Q: The target is a ferrous iron transporter FeoA-like domain-containing protein from the Bacteroidota/Chlorobiota group.

Target sequence: MRLSEAPSNVELLVCEIRTGKEGKRKLNNLGIRTDELLLKISEAKWGPILVKPLSNGNSKIAIGRGIANKIEVSYDG

Starting antibody Fv: VH: QVQLVQSGAEVKKPGASVKVSCKASGYTITDAFLSWVRQAPGQGLEWMGVILGGDAKEYAQKLQGRVTMTTDTSTSTAYMELRSLRSDDTAVYYCARPVDADDVVWGQGTTVTVSS VL: DIQMTQSPSSLSASVGDRVTITCRASEDLEGMVSWYQQKPGKAPKLLIYAADSLLTGVPSRFSGSGSGTDFTLTISSLQPEDFATYYCQQYLGWFTFGQGTKLEIK

A model of the two together, with the target as the first chain:
């Protein structure tokens, strides 16, 4: 499912990043990587998304919603 | 009733700084994004920047280097500081954030006047 | 930067008219468009998000539509309280507002 539509406060596995090469590099530098876990903190249905990559300790990252739509995630229900 | 209450009007000289506060009542300040928007007299809305979770930030390109946005979670207050003021920074400054999944609240606005 | 161009910049209409305001983006927004109403001396009010999702409490005469780069706000039967300035806003990449459309009573 898309990160923009994913539930908040559950562990999300990053399955695919469809942002192109430069976008993927920028996300990787922020700790958002394929096969790694993140937590979606924000609950608003519009506007930017707040996430916490679980490999980065306490770092919180703001992602534009368009970029979040290009990040495929999964979770155990 | 939940609301955002902003600090009062300010009159500043060019080159000075202004720090506008935005206090949330009835909301947790850090669980959603908070946006700052300004509007010069007779002009349209201009997005200035956004803060999420109290520490993740993004500023409009034209304001990079002049603006700082912060939060104080103990007082549920967000701040926007604009430095090196110019006359074209004269505007009403608003804070805004989502309340629920699909509702938004705006502060009442803060008039900042920059004149020599 | 994603640019948002509203059309028209101002519009005169009569009570009961159908009014359409358009917004064109410099790139595909994937439906990530909001519409705001602002009355003089007041903060803006969000009417619509996700191009066509009407907020609770907004009158049903307001509707949004569009896809790709082209989006519209429609008021099906204009009321006196709809006299305001309307803004589109993209949230695909942070935020950008359109220039606004001032709706005046003829």
């Amino acid at each position: 499912m898309r990160l923009s539509e994913a539930p908040s406060n559950v562990e999300l596995l990053v399955c695919e990043i469809r942002t192109g090469k430069e976008g993927k590099r920028k996300l990787n530098n922020l700790g958002i990587r394929t096969d790694e876990l993140l937590l979606k903190i924000s609950e608003a249905k519009w506007g930017p998304i707040l996430v916490k990559p679980l490999s980065n300790g306490n770092s919180k990252i703001a992602i534009g919603r368009g970029i979040a739509n290009k990040i495929e995630v999964s979770y155990d229900g | 009733q939940v609301q955002l209450v902003q600090s009062g009007a300010e009159v500043k000289k060019p080159g000075a700084s202004v720090k506008v506060s935005c206090k949330a009542s009835g909301y947790t300040i850090t669980d959603a994004f908070l946006s700052w928007v300004r509007q010069a007299p007779g002009q349209g809305l201009e997005w200035m920047g956004v803060i999420l979770g109290g520490d993740a930030k993004e500023y409009a390109q034209k304001l990079q280097g002049r603006v700082t946005m912060t939060t104080d979670t103990s007082t549920s207050t967000a701040y926007m500081e604009l430095r090196s003021l110019r006359s074209d920074d004269t505007a009403v400054y608003y804070c805004a954030r989502p309340v629920d999944a699909d509702d938004v609240v705006w502060g009442q606005g803060t008039t900042v006047t920059v004149s020599s | 930067d994603i640019q948002m161009t509203q059309s028209p910049s101002s519009l005169s209409a009569s009570v009961g008219d159908r009014v359409t305001i358009t917004c064109r983006a410099s790139e595909d927004l994937e439906g990530m468009v909001s519409w705001y109403q602002q009355k003089p001396g007041k903060a803006p009010k969000l009417l619509i998000y996700a191009a066509d999702s009407l907020l609770t409490g907004v009158p049903s005469r307001f509707s949004g539509s569009g896809s790709g780069t082209d989006f519209t706000l429609t008021i099906s039967s204009l009321q006196p309280e709809d006299f305001a300035t309307y803004y589109c806003q993209q949230y695909l990449g942070w935020f950008t507002f359109g220039q606004g459309t001032k709706l005046e009573i003829k």

A: All structures and outcomes here are model predictions, not experimental results.

Q: Numbering each chain sequentially, what do heavy-chain L52G and P98V do in the first trial?

A: Predicted affinity holds steady, so the starting design remains the template. In CDR-H2, L52 lies against target P48, I49, L50 and A62, while glycine only grazes L50. In CDR-H3, valine gives up proline's contact with target A44. The pose shifts and heavy-chain F33 moves from target W46 and G47 to I49, L50 and A62, perhaps compensating for the missing leucine.

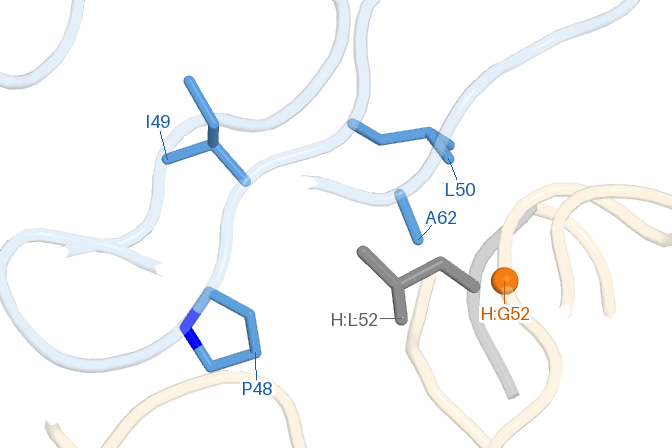
Heavy-chain L52G near target P48, I49, L50 and A62, with the old side chain gray, the new one orange and target residues blue. Here and below, any dashes link polar atoms that lie close in one sampled model; the text follows the consensus of the predictions, so the two can differ.

Q: What about heavy-chain P98F?

A: It brings a large predicted loss and is discarded. Proline rests on target A44, but with phenylalanine no reliable pose emerges. The site may accept something as small as valine yet lack room for an aromatic ring.

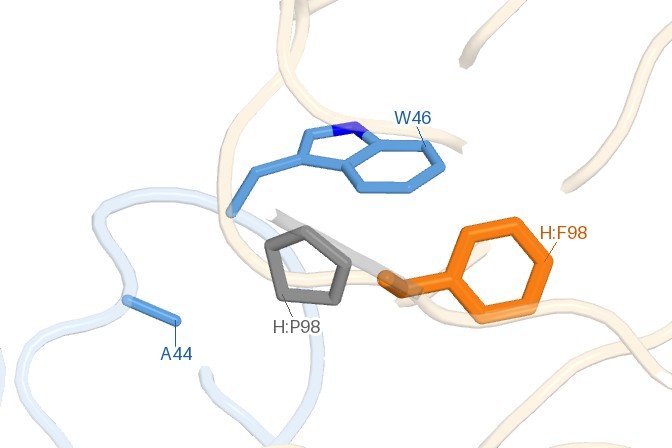
Heavy-chain P98F with target A44 and W46.

Q: How does heavy-chain A101N fare with light-chain L92S?

A: Predicted affinity rises, and both mutations enter the template. In CDR-L3, serine keeps leucine's backbone hydrogen bond to target G66 and adds one to R65. In CDR-H3, asparagine loses alanine's packing and backbone bond with target K45, but heavy-chain D102 now forms a salt bridge to that lysine and a hydrogen bond to target W46. Either mutation could be responsible.

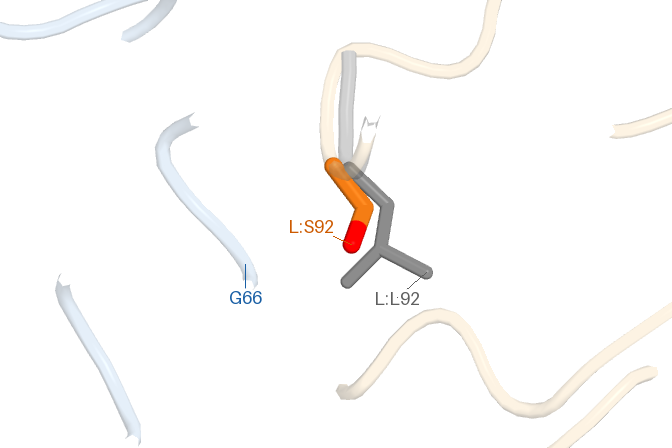
Light-chain L92S beside target G66.

Q: And light-chain M32L with F95Y?

A: The pair is predicted to diminish binding and is dropped. M32, in CDR-L1, stretches along target helix residues R65, G66 and N69, whereas branched leucine reaches only R65. F95, in CDR-L3, covers target W46, G47 and P48, but tyrosine retains only P48, possibly because its hydroxyl fits poorly. Heavy-chain F33 also slides off W46 and G47.

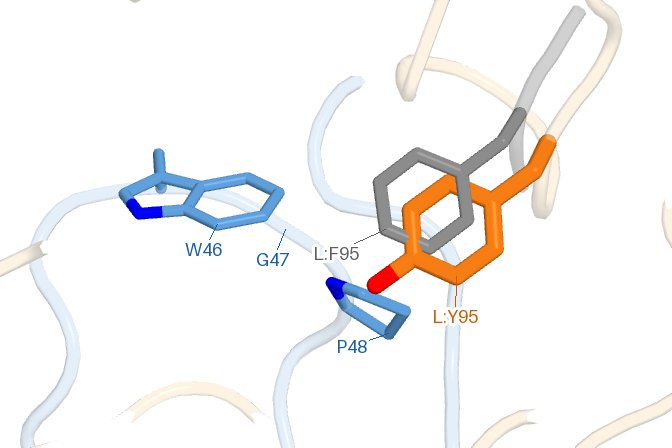
Light-chain F95Y with target W46, G47 and P48.

Q: What comes of heavy-chain F33Y and D102W plus light-chain M32E?

A: Predicted affinity falls, and the template stands. In CDR-H1, Y33 trades packing on target W46 for a hydrogen bond to its backbone and contact with A44. W102 lies against target K45 and W46 but cannot keep aspartate's salt bridge. E32 hydrogen-bonds to target N69 but leaves G66, and light-chain E30 switches from N69 to target R2. The new polar contacts apparently do not repay what is lost.

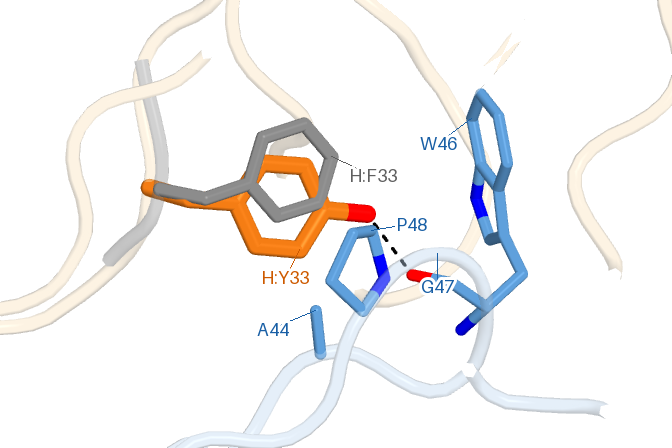
Heavy-chain F33Y among target A44, W46, G47 and P48.

Q: What if heavy-chain F33L is paired with light-chain Y91V?

A: Predicted affinity falls sharply, so neither is kept. Both original rings press on target W46 and G47, with F33 also reaching P48 and Y91, in CDR-L3, reaching R65. The variant has no dependable pose. Smaller aliphatic side chains probably cover this loop less well, though their separate effects are unknown.

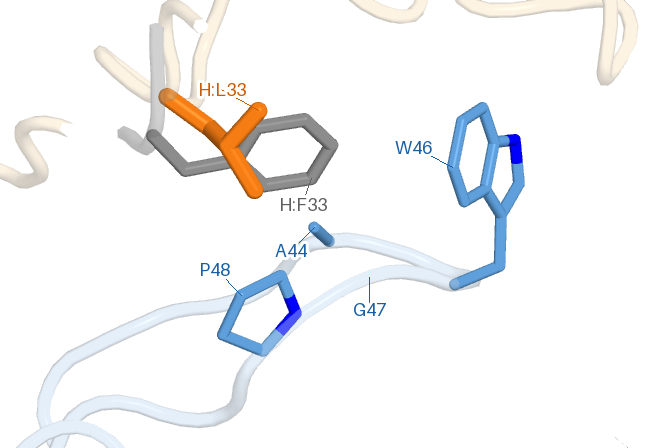
Heavy-chain F33L with target A44, W46, G47 and P48.

Q: How about heavy-chain L52R and light-chain S92G?

A: The result is a large predicted loss, again without a trustworthy pose, and both are rejected. Arginine would bring charge to leucine's nonpolar site on target P48, L50 and A62. Glycine might loosen the backbone that bonds to target R65 and G66.

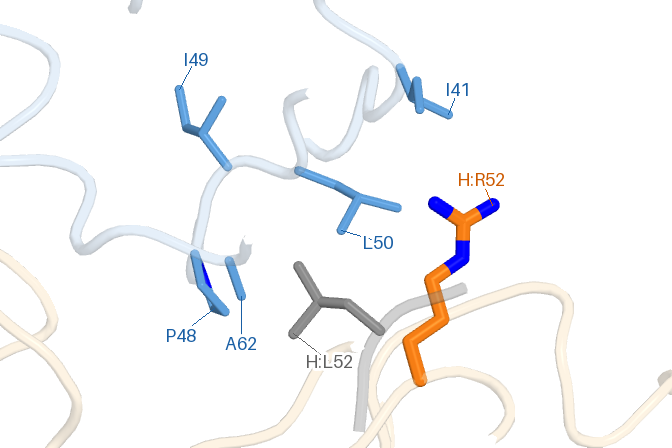
Heavy-chain L52R near target I41, P48, I49, L50 and A62.

Q: What does light-chain Y91P do alone?

A: It is predicted to diminish binding severely and is set aside. Tyrosine spans target W46, G47 and R65, while the proline variant cannot be placed with confidence. Proline removes the ring and constrains the backbone, and either could matter.

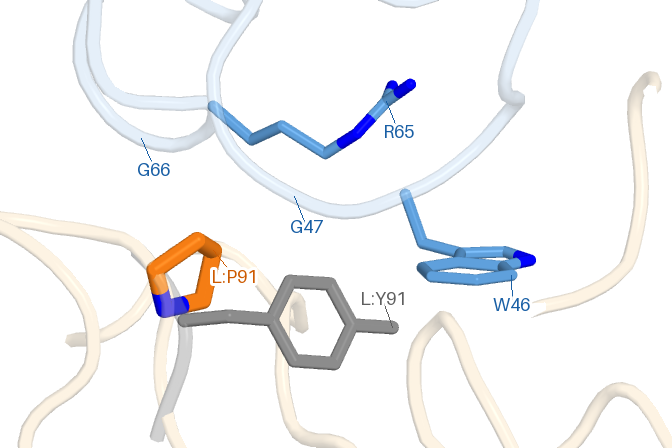
Light-chain Y91P with target W46, G47, R65 and G66.

Q: And heavy-chain L52F?

A: This mutation is predicted to boost binding and joins the template. Phenylalanine keeps leucine's contacts with target P48, L50 and A62 and adds I49, suggesting that a broad nonpolar ring fills this strand surface better. Light-chain E30 also gains a salt bridge to target R2.

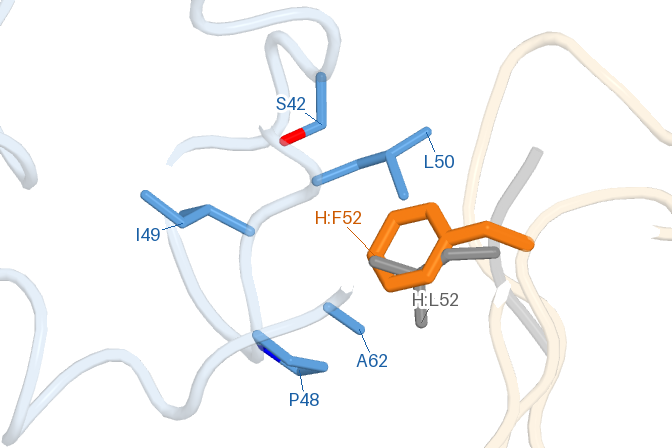
Heavy-chain L52F against target S42, P48, I49, L50 and A62.

Q: What happens with heavy-chain A56V plus light-chain M32L and S92A?

A: Predicted affinity falls, leaving the template unchanged. In CDR-H2, alanine touches target I61 and A62, while valine touches L50, K60 and A62. A92 preserves both backbone bonds. L32 again loses target G66 and N69, making it a plausible cause, although light-chain Y49 also leaves target W46.

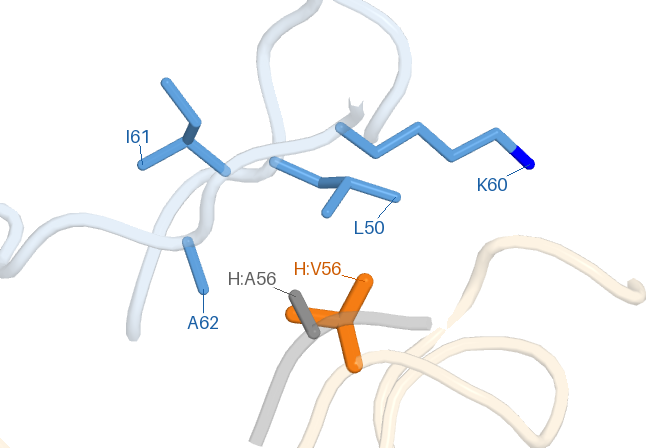
Heavy-chain A56V with target L50, K60, I61 and A62.

Q: Suppose heavy-chain A56V comes with heavy-chain V104E?

A: That gives a predicted gain, and the template takes both. V56 again extends to target L50 and K60, so the preceding loss probably comes from the light-chain mutations. In CDR-H3, E104 lies against target W46 as valine does, with no salt bridge to show for its charge. Extra nonpolar coverage at 56 may help, but neither mutation is isolated.

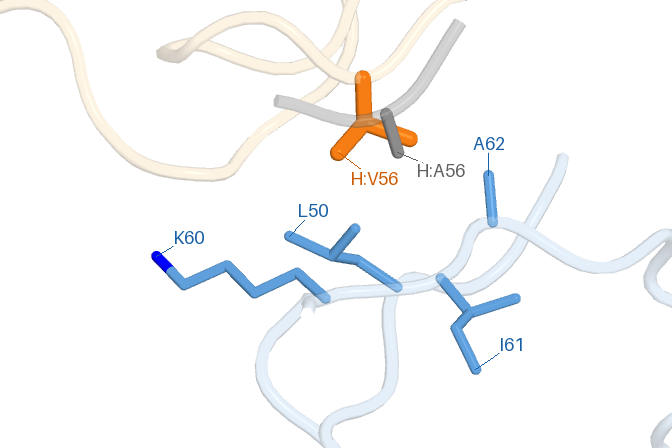
Heavy-chain A56V beside target L50, K60, I61 and A62.

Q: What about heavy-chain D31S, G53P and D100K together?

A: Predicted affinity rises, and all three are carried forward. In CDR-H1, D31 contacts target I41 and L50 and forms a salt bridge with K60, whereas serine merely brushes S42. P53 skims target L50, and position 100 has no stable contact before or after. Heavy-chain D102 gains packing on target K45 while N101 loses contacts. These contacts do not explain the gain, though proline might stiffen CDR-H2.

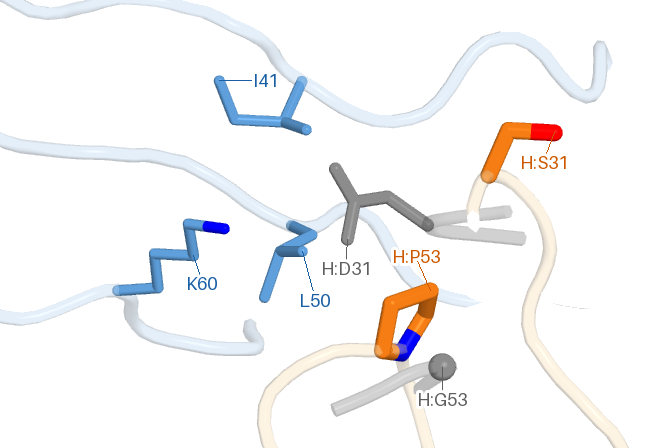
Heavy-chain D31S and G53P near target I41, L50 and K60.

Q: How does light-chain Y91T fare?

A: A large predicted loss rules it out. Threonine loses target W46 and only just reaches G47 and R65. Light-chain M32 also lets go of target G66 and N69, and E30 loses its hydrogen bond to N69. Together with the valine and proline variants, this suggests that tyrosine's ring seats the light chain against both loop and helix.

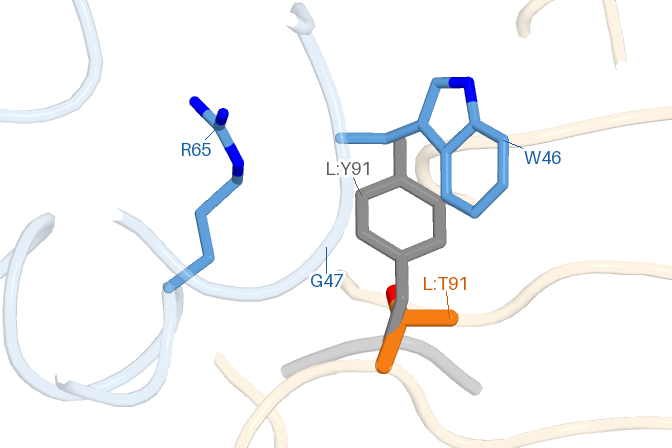
Light-chain Y91T with target W46, G47 and R65.

Q: And light-chain M32Q, Y49F and W94L?

A: They are predicted to diminish binding and are not retained. Q32 keeps only target R65 of methionine's helix contacts. At framework position 49, phenylalanine still meets target W46. W94, in CDR-L3, covers target P48, A62 and I63, but leucine scarcely reaches P48. Reduced coverage at 32 and 94 is the likelier cause.

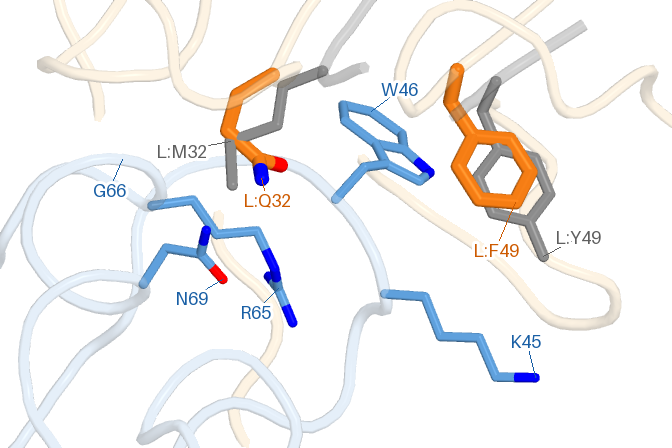
Light-chain M32Q and Y49F with target K45, W46, R65, G66 and N69.

Q: What does heavy-chain F52M do?

A: Predicted affinity falls, so phenylalanine stays. Methionine holds target P48, L50 and A62 but misses I49, much like the leucine that phenylalanine replaces. A flexible chain seems to cover this patch less effectively than a ring.

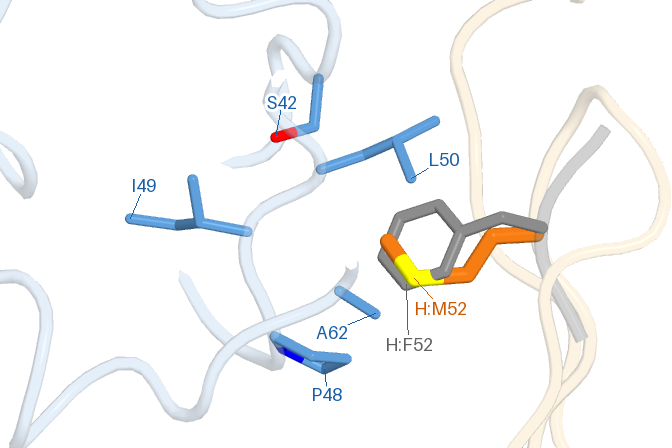
Heavy-chain F52M near target S42, P48, I49, L50 and A62.

Q: What about heavy-chain F52N with light-chain E30K?

A: Predicted affinity drops steeply, no credible pose emerges, and the template stands. Asparagine puts a small polar group where phenylalanine covers target P48, I49, L50 and A62. In CDR-L1, lysine replaces the glutamate bonded to target N69 and may be repelled by target R2. Either could account for the loss.

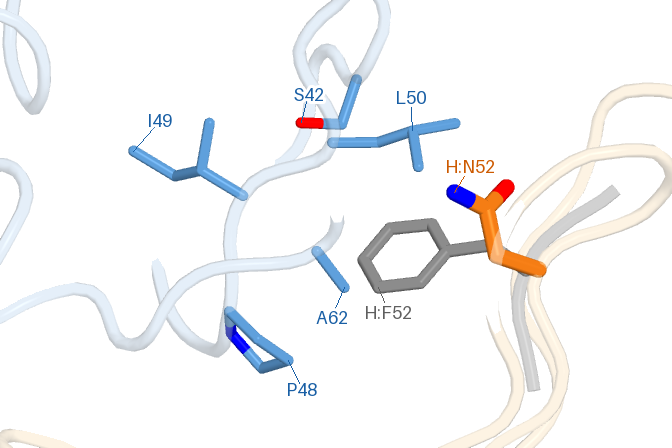
Heavy-chain F52N laid onto the earlier design's pose, with target S42, P48, I49, L50 and A62.

Q: How do heavy-chain E104M and light-chain F95N fare?

A: They produce a large predicted loss and are discarded. M104 still touches target W46, but N95 abandons phenylalanine's contacts with W46, G47 and P48, and heavy-chain P98 loses W46 too. The missing ring is the more probable cause.

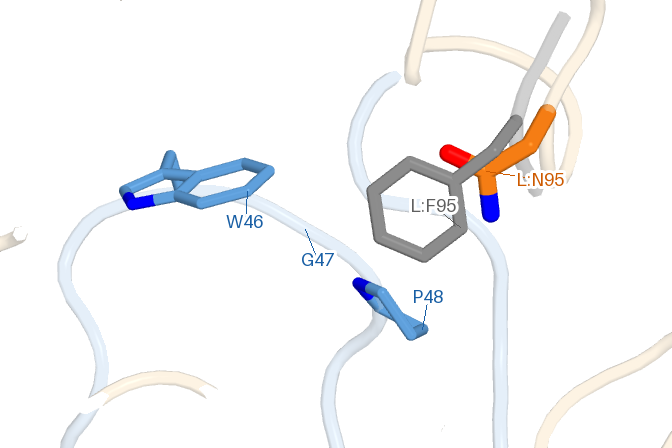
Light-chain F95N with target W46, G47 and P48.

Q: And heavy-chain S31N?

A: Predicted affinity is essentially unchanged, and the template keeps serine. Where serine only brushes target S42, asparagine contacts I41, S42 and L50 and hydrogen-bonds to the I41 backbone. The added contacts bring no evident benefit, suggesting that this position contributes little through direct contact.

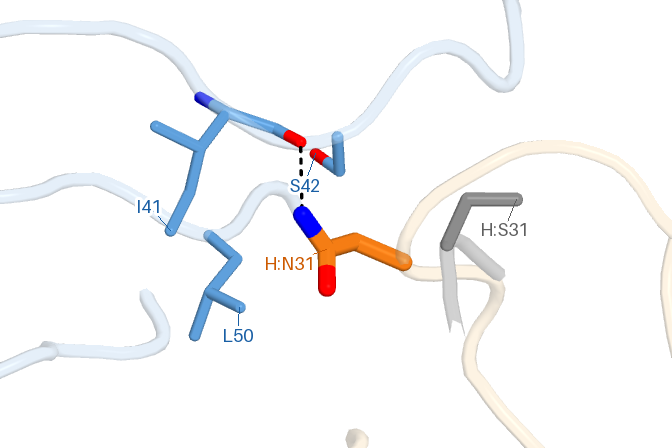
Heavy-chain S31N beside target I41, S42 and L50.

Q: Which design is best overall?

A: It is the template carrying heavy-chain D31S, L52F, G53P, A56V, D100K, A101N and V104E with light-chain L92S. It shows a large predicted gain over the start and a confidently modelled interface.

Final sequence: VH: QVQLVQSGAEVKKPGASVKVSCKASGYTITSAFLSWVRQAPGQGLEWMGVIFPGDVKEYAQKLQGRVTMTTDTSTSTAYMELRSLRSDDTAVYYCARPVKNDDEVWGQGTTVTVSS VL: DIQMTQSPSSLSASVGDRVTITCRASEDLEGMVSWYQQKPGKAPKLLIYAADSLLTGVPSRFSGSGSGTDFTLTISSLQPEDFATYYCQQYSGWFTFGQGTKLEIK

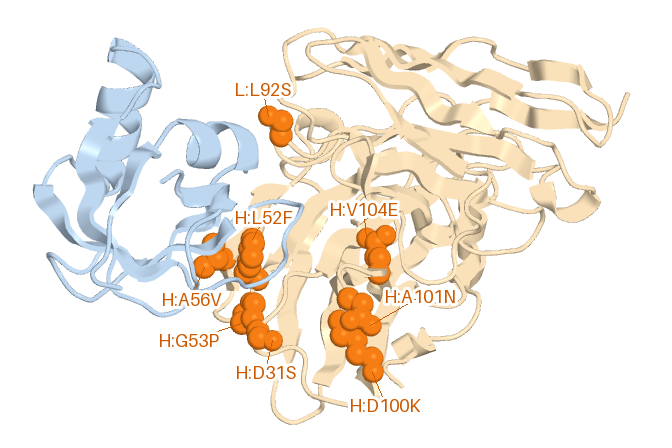
The whole final complex, with the target pale blue, the binder pale orange and side chains that differ from the start as orange spheres.

Q: What does this target want from a binder?

A: The predictions favor aromatic rings around the target's W46, G47 and P48 loop, supplied by heavy-chain F33 and light-chain Y91 and F95. The evidence is clearest for Y91, since the other two change only in combinations. On the neighboring strands around target L50 and A62, they favor nonpolar coverage from heavy-chain F52, supported by V56 and light-chain W94.

Along the target helix, the preferred arrangement has light-chain M32 spanning R65, G66 and N69, S92 making backbone hydrogen bonds, and E30 bonding to N69. Every replacement of M32 loses G66 and belongs to a predicted loss, though always alongside other mutations. Heavy-chain D102 supplies a polar contact at the target's K45 and W46.

The predictions argue against shrinking the aromatic side chains around the target loop, placing a bulky ring at heavy-chain 98, and probably putting polar or charged groups at heavy-chain 52. An extra hydrogen bond alone does not guarantee a predicted gain.